# Reading a nanobody interface on phosphopantetheine adenylyltransferase

The target is phosphopantetheine adenylyltransferase from Nitrososphaerota, an enzyme of coenzyme A biosynthesis.

Target sequence: MARFSVVATGGTFDEIHAGHIALLQKAFEVGQKVIIGVSSDEFAYKNKGKKLNYDFEQRVQNLRKTIKAEFGDVDYVIAKLDNHFGPAVTTGDVQALVASSETQSKGGLLNEIRAEKGLKPVQVIAVDLVKAEDGQPISSSRIRRGEIDKQGRLLKDDSRGLNNS

Starting nanobody: QVQLQESGGGLVQPGGSLRLSCAASGFTIDFAIMSWVRQAPGKGLEVVSDIMGEYGTEYYADSVRGRFTISRDNAKNTLYLQMNSLKPEDTAVYYCAKSSLFGPDPDFDYRGPGTQVTVSS

In silico complex, binder last:
């Protein structure tokens, strides 16, 4: 039984990887309905040099395909994020934010913003970062650079001691 | 590229004050979530304060609430932490960080080298 009626989570979802799956899995586990914020192209670019492989529409399409494949028919909506919080985390019916363990402290910041808008506070549900084979976190940037695949497996062309040189 | 440089640390007696500065380049801090985090000897990282650039909303950890004040000067692209009524337990390396609200990618990949604050008689 889901603990919350509405939960929020989010990200850019450019190269969807195991870390995104872990985040989504927790969100669908604890929320009856999940609001998933997806960064607009403009916001992702303004967030300082993010070079993305996919535009917003492609990222949303890829996300829907992934959710169907991994979780089946689950109740969610996608909201475009033009700033850090957007409607996905500032609506009055959101009860919890599912975020990585590194960002759980941001629940206090979010709750100050919600209080300014007359909204009830949200609870932060933390999810540990998923590690790649080398013990470092999986990230979209590492995937875009060709260091790891979406499951965090090291790629043979990586120069970090995997090449015979 | 994002760069952050802290300054203003030092040795101060209990009850004293310090003002930390963080010069930022490669992005504009008024559009970012900016944080001060600290690492005491033998401890993990603790977020002491956040400011959301777009809204100017501030957050403080309970351990520093009422004693520390986060602020910024957007024209100078500089973040500040005013630390008053300092206690020995505030002794730590203080880092300025650019952070994000959520997502599975690592936070705090963008932080400076840190500045040492020592509160001691």

The site combines target strands (Thr9, Leu97, Ser100), helices (Phe43 to Lys48, Ser105 to Lys117, Ser140) and loops (His84, Phe85, Ser139). Numbering runs sequentially along each chain, not by an antibody scheme. All structures and binding outcomes here are computed, not measured.

Each variant is built on the parent, the best design so far, and compared with it.

## CDR2 and CDR1

Binder Met52 rests on target His84, Phe85 and Leu109, while binder Glu58 grazes target Leu109 and Glu112. Is predicted binding tighter or looser after M52D+E58A?

Prediction: Much tighter, and this becomes the parent. Asp52 meets target Phe85, Leu109 and Ile113, and binder Tyr55 gains target Ile113 and Lys117. Ala58 may ease repulsion from target Glu112, but neither edit is tested alone.

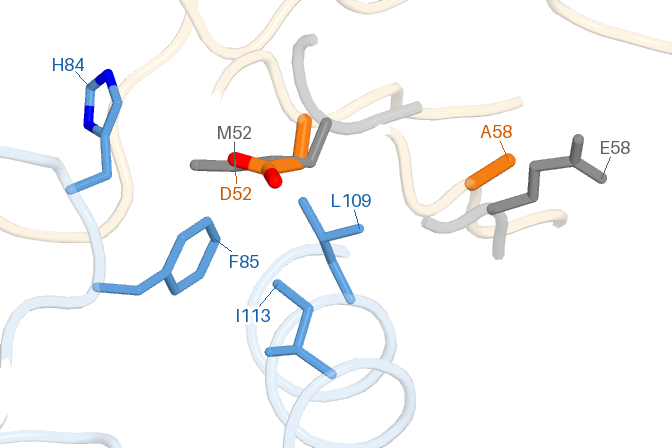
M52D+E58A beside target His84, Phe85, Leu109 and Ile113, with old side chains gray, new ones orange and target residues blue. In every panel, a dashed line is a polar contact in that particular model; the text counts only contacts that most of the models share.

Binder Glu54 lies against target Asn83. Does E54Y gain or lose predicted affinity?

Prediction: It gains, and is carried forward. Tyr54 touches the same residue, so its own contacts explain little. New backbone hydrogen bonds from CDR1 to target Lys46 and Asn47 may contribute.

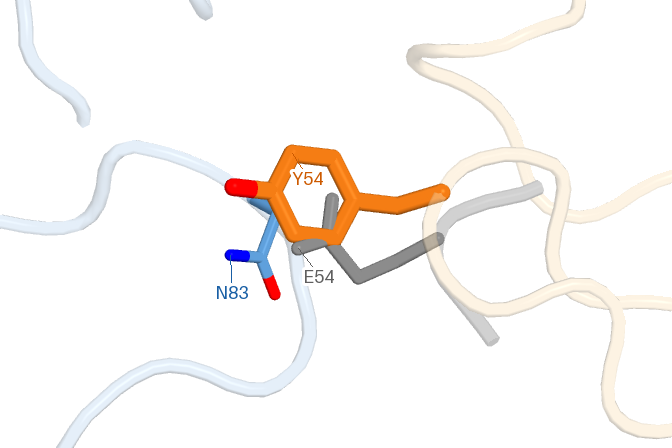
E54Y beside target Asn83.

Binder Phe31 covers target Phe43, Lys46 and Asn47, while binder Ala32 skims target Asn47 and His84. Should you expect F31N+A32S to leave binding intact, or change it?

Prediction: Change it, much for the worse. Both new residues hydrogen-bond to target Asn47, which apparently cannot replace the lost aromatic packing.

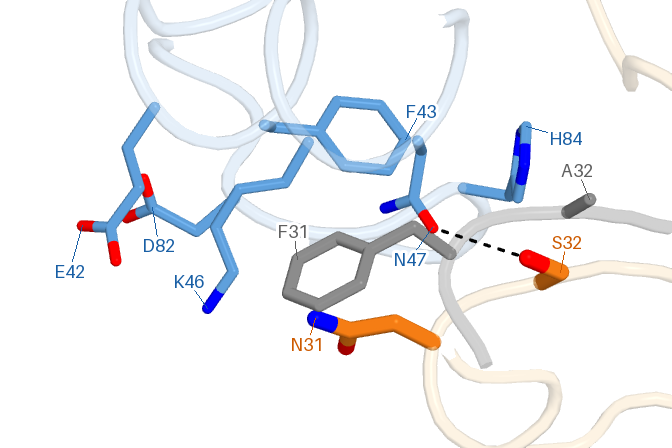
F31N+A32S near target Phe43, Lys46, Asn47 and His84.

## CDR3 and its neighbouring loops

Binder Asp105 touches target Ser139 and hydrogen-bonds to Ser140. Where does D105W stand against the parent in modelled binding?

Prediction: Behind. Trp105 instead contacts target His17, Gly19, Ser100 and Leu129. Aspartate suits the exposed backbone amides at a helix start, and extra bulk probably cannot repay those lost bonds.

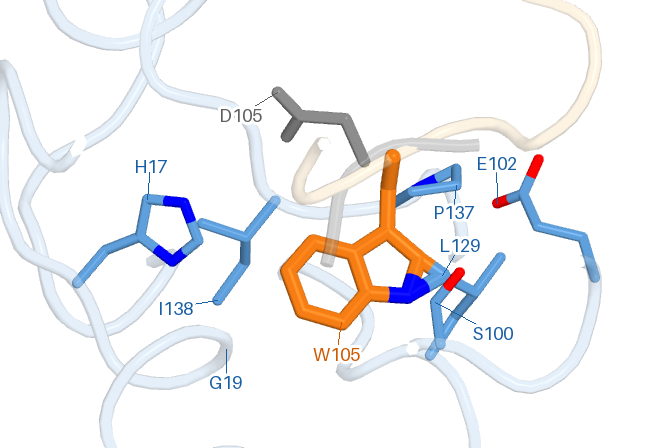
D105W among target His17, Gly19, Ser100 and Leu129.

Binder Tyr59 lies over target Gly108 and Leu109. Is modelled binding tighter or looser after Y59D?

Prediction: Much looser. Asp59 keeps those neighbours but brings negative charge near target Glu112. Repulsion and loss of the broad ring are both likely costs.

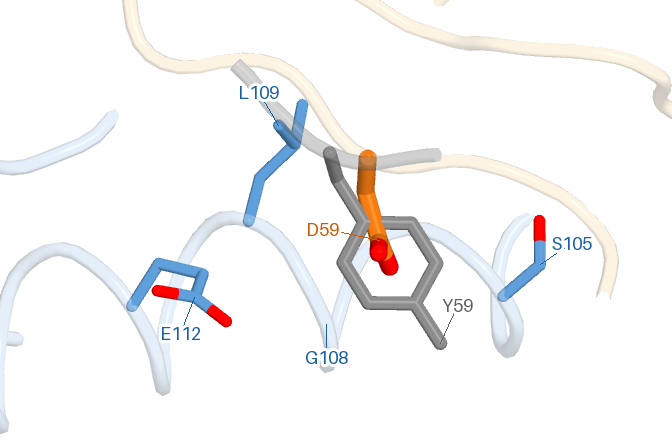
Y59D beside target Gly108, Leu109 and Glu112.

Binder Ser99 only brushes target His84 and Lys106. Does S99Y gain or lose computed affinity?

Prediction: Neither, so the parent stays. Tyr99 leans on target Lys106, but an added contact need not bring a net benefit.

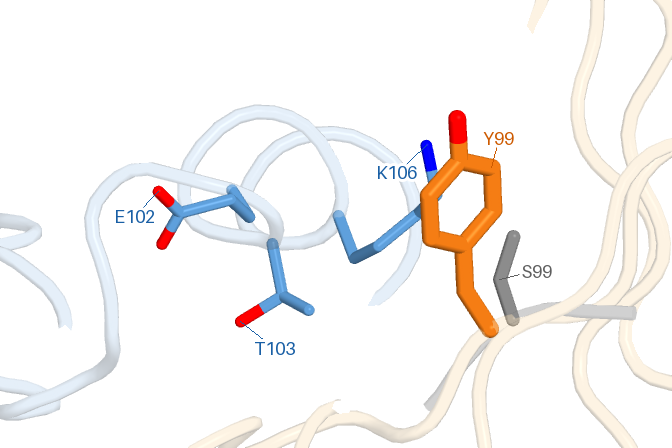
S99Y near target Glu102, Thr103 and Lys106.

Binder Lys98 hydrogen-bonds to target Asn47, and binder Asp105 to target Ser140. Should you expect K98Q+D105S to preserve binding or change it?

Prediction: Change it, for the worse. Gln98 keeps its bonds, whereas Ser105 loses those to target Ser140, making D105S the likelier cause.

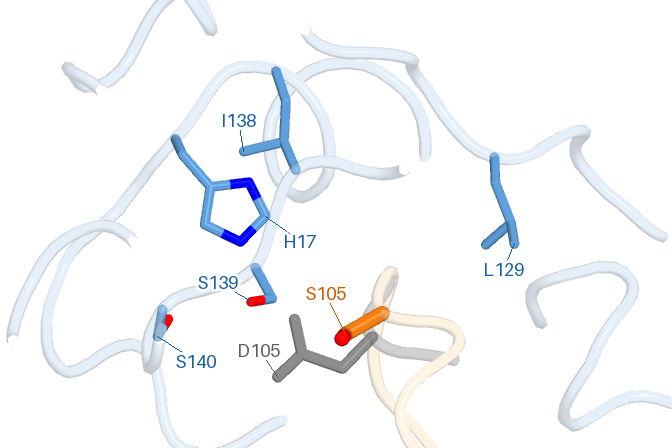
D105S near target Ile138, Ser139 and Ser140.

Binder Ile33 contacts target His84, Phe85, Lys106 and Leu109. Binder Phe102 nestles among target Thr9, Gly10, Leu81, Val89 and Leu97. Where does I33K+F102A stand against the parent in predicted binding?

Prediction: Far behind. The variant cannot be placed reliably, so its contacts are unknown. Emptying a hydrophobic pocket and adding positive charge near target Lys106 could both hurt.

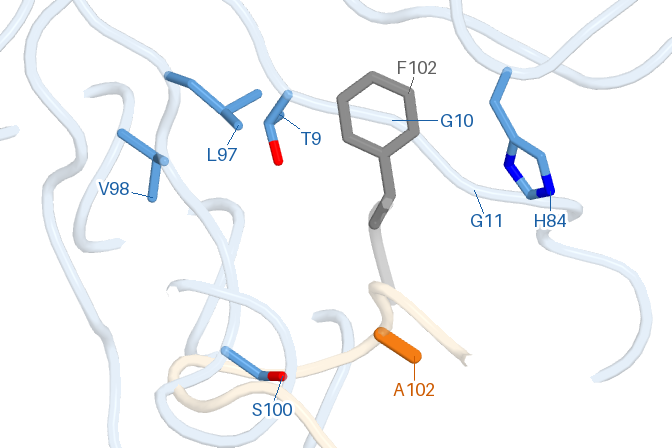
F102A, laid onto the parent's pose, near target Thr9, Gly10 and Leu97.

## Around target Ile113, Lys106 and Ser139

Binder Tyr55 touches target Phe85 and Ile113, while binder Phe108 hardly reaches target Lys106. Is predicted binding tighter or looser after Y55M+F108D?

Prediction: Tighter, and both edits join the parent. Met55 keeps target Ile113, and Asp108 forms a salt bridge with target Lys48. That charge pair is a plausible reason, though it is not isolated.

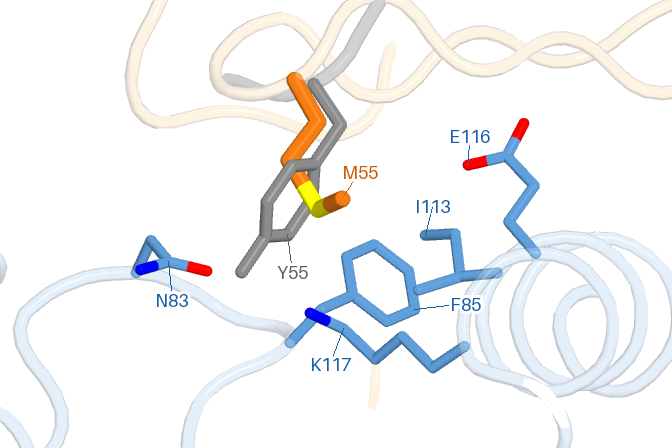
Y55M near target Phe85, Ile113 and Lys117.

Binder Asp50 forms a salt bridge with target Lys106 and touches Leu109. Does D50Q gain or lose modelled affinity?

Prediction: It loses. Gln50 settles against target Ser105 instead, and the missing charge pair probably accounts for the drop.

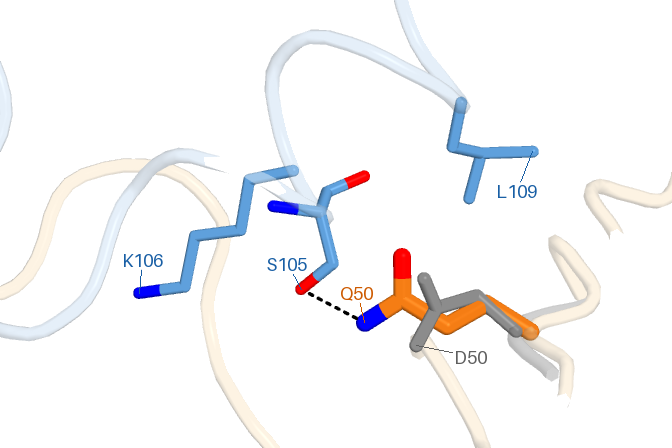
D50Q beside target Ser105, Lys106 and Leu109.

Binder Met55 contacts target Ile113, and binder Pro106 fits against target Leu129, Ile138 and Ser139. Should you expect M55Y+P106E to leave binding intact, or change it?

Prediction: Change it, for the worse. Tyr55 adds target Phe85 and Lys117, but Glu106 loses nearly all of proline's contacts, and neighbouring binder residues lose hydrogen bonds. A disturbed CDR3 may be responsible, although reverting position 55 could contribute.

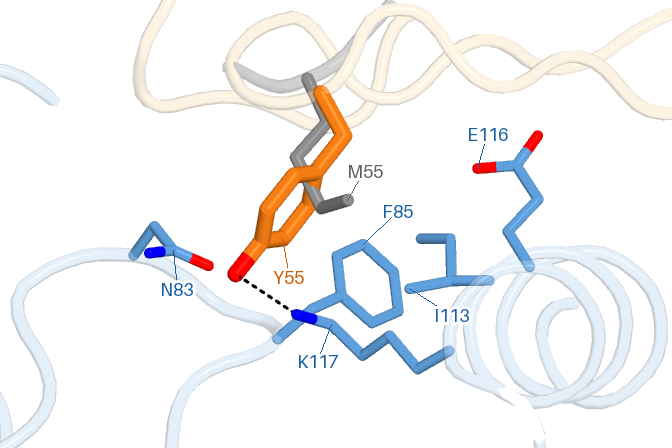
M55Y near target Phe85, Ile113 and Lys117.

The backbone of binder Gly103 hydrogen-bonds to target Ser100, while binder Asp105 engages target Ser139 and Ser140. Where does G103N+D105Y stand against the parent in computed binding?

Prediction: Far behind. Asn103 merely grazes target Ser100, and Tyr105 turns toward target His17, Gly19, Leu129 and Val130. Binder Phe102 also loses its backbone bond to target Ser100, suggesting that the larger side chains unseat the loop.

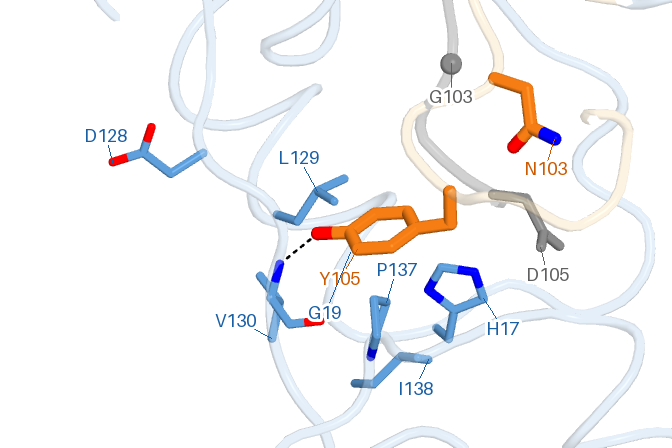
G103N+D105Y near target His17, Gly19, Leu129 and Val130.

## Across the three loops

Binder Thr28 meets target Lys46 through packing and a backbone hydrogen bond, while binder Asp109 skims target Thr103. Is modelled binding tighter or looser after T28S+D109N?

Prediction: Neither, really, and the parent stays. Ser28 preserves both interactions, and Asn109 hydrogen-bonds to target Glu102 without evident benefit.

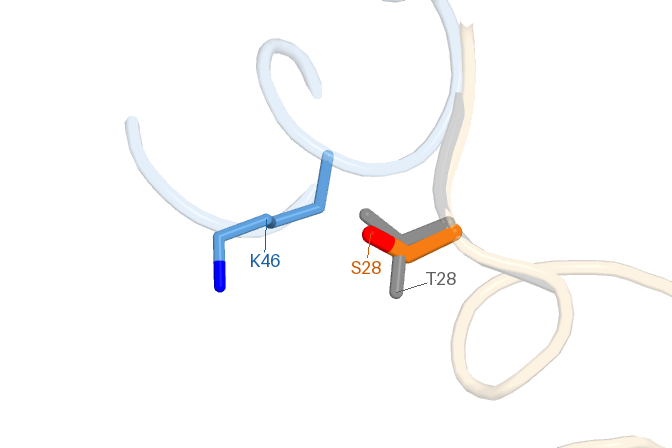
T28S beside target Lys46.

Binder Gly26 just reaches target Lys48 and Gly49, as binder Ala58 does target Leu109 and Glu112. Does G26M+A58S gain or lose predicted affinity?

Prediction: Neither, and the edits are not kept. Both positions remain peripheral, which probably explains their tolerance.

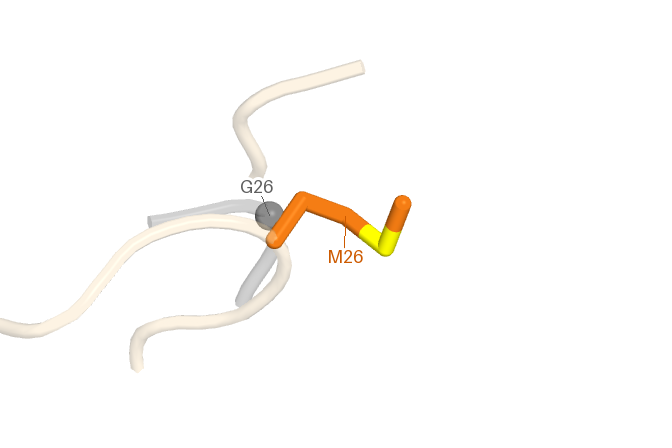
G26M, with no target residue close enough to draw.

Binder Ser99 sits at the fringe of target His84 and Lys106. Should you expect S99R to leave binding intact, or change it?

Prediction: Leave it about intact, so the parent stays. Arg99 pairs with target Glu102 and hydrogen-bonds to Ser105. However, it approaches the positive target Lys106, whose salt bridge to binder Asp50 disappears, so gains and losses may cancel.

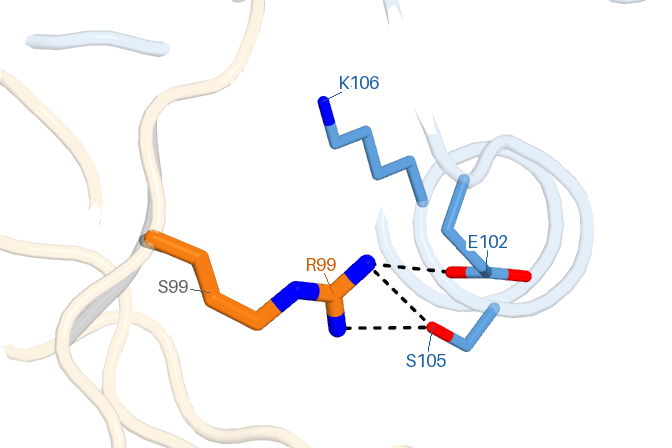
S99R among target Glu102, Ser105 and Lys106.

Binder Pro104 rests on target His20 and Leu23, and binder Asp107 hydrogen-bonds to target Ser139 and Ser141. Where does P104T+D107E stand against the parent in predicted binding?

Prediction: About level, and it is not carried forward. Thr104 and Glu107 retain these contacts, probably because one stays compact and the other acidic.

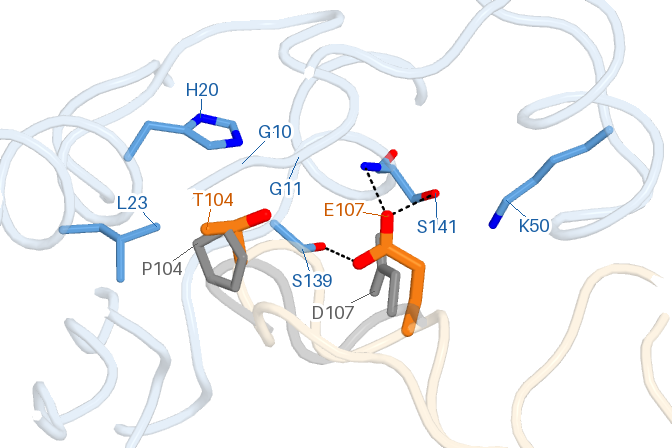
P104T+D107E near target His20, Leu23, Ser139 and Ser141.

Binder Tyr59 covers target Gly108 and Leu109, while binder Leu101 tucks against target His84, Phe85, Val89 and Leu97. Is computed binding tighter or looser after Y59H+L101N?

Prediction: Much looser. His59 keeps its neighbours and adds target Glu112, but Asn101 abandons the hydrophobic cluster to hydrogen-bond with target Ser39. Binder Asp50 also loses its salt bridge. Lost nonpolar burial is a likely cost, though neither edit is isolated.

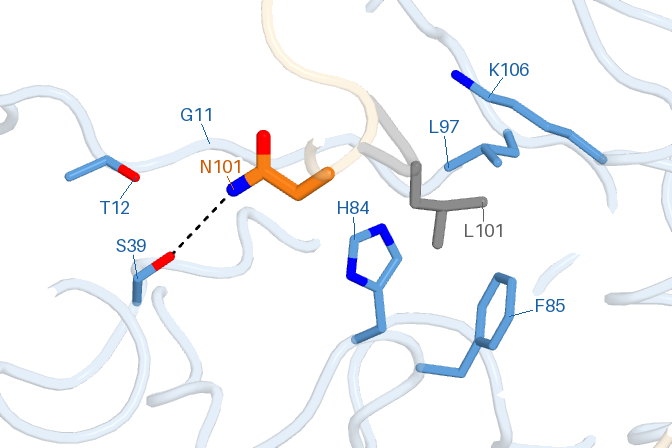
L101N near target Ser39, His84, Phe85 and Leu97.

Binder Phe31 lies across target Phe43, Lys46 and Asn47, and binder Asp107 bonds to target Ser139 and Ser141. Does F31S+D107H gain or lose modelled affinity?

Prediction: It loses. Ser31 keeps those neighbours and adds hydrogen bonds, while His107 gives up the bonds to the target serines. Either the missing ring or the missing carboxylate could be responsible.

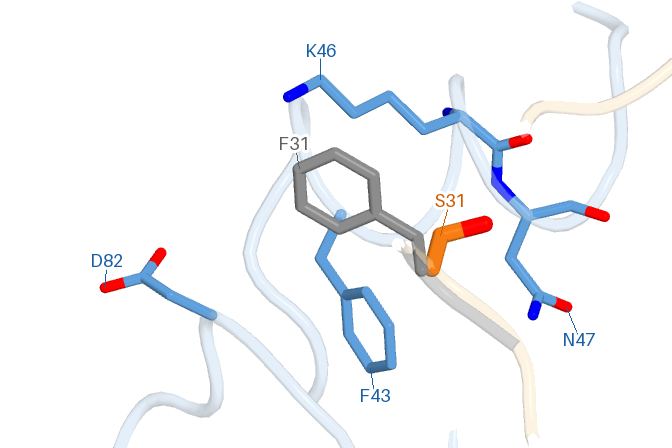
F31S beside target Phe43, Lys46 and Asn47.

## The whole interface

The best design overall carries M52D+E54Y+Y55M+E58A+F108D. It is predicted to bind far better than the start, with a confidently modelled interface.

Final sequence: QVQLQESGGGLVQPGGSLRLSCAASGFTIDFAIMSWVRQAPGKGLEVVSDIDGYMGTAYYADSVRGRFTISRDNAKNTLYLQMNSLKPEDTAVYYCAKSSLFGPDPDDDYRGPGTQVTVSS

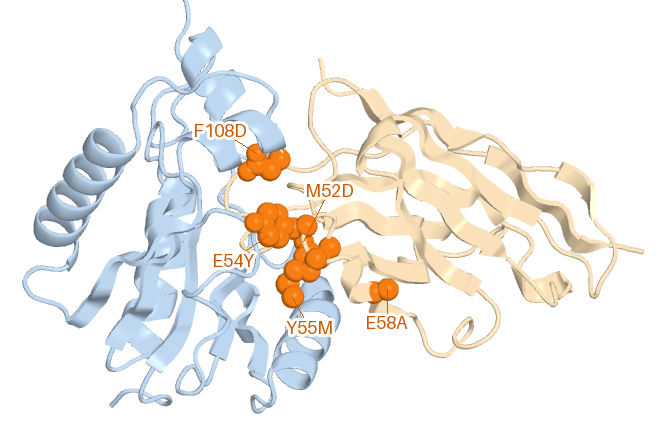
The final complex, with the target pale blue, the binder pale orange and side chains that differ from the start as orange spheres.

The predictions favor a CDR3 with hydrophobic Leu101 and Phe102 against target Val89 and Leu97, followed by compact residues such as Gly103 and Pro106. They favor acidic side chains at binder positions 105 and 107, facing target Ser139 to Ser141, and at binder positions 50 and 108, facing target Lys106 and Lys48. Alongside these, they favor aromatic binder residues at 31 and 59, tyrosine over glutamate at 54, and probably a nonpolar residue at 33. Support is most direct at 50, 54, 59 and 105, since the rest comes from paired edits.

Binder positions 26, 28, 58, 99, 104 and 109 tolerate the replacements tried. The predictions argue against putting an acid beside target Glu112, shrinking the hydrophobic anchors or making them polar, and trading the hydrogen bonds of binder Asp105 for bulk.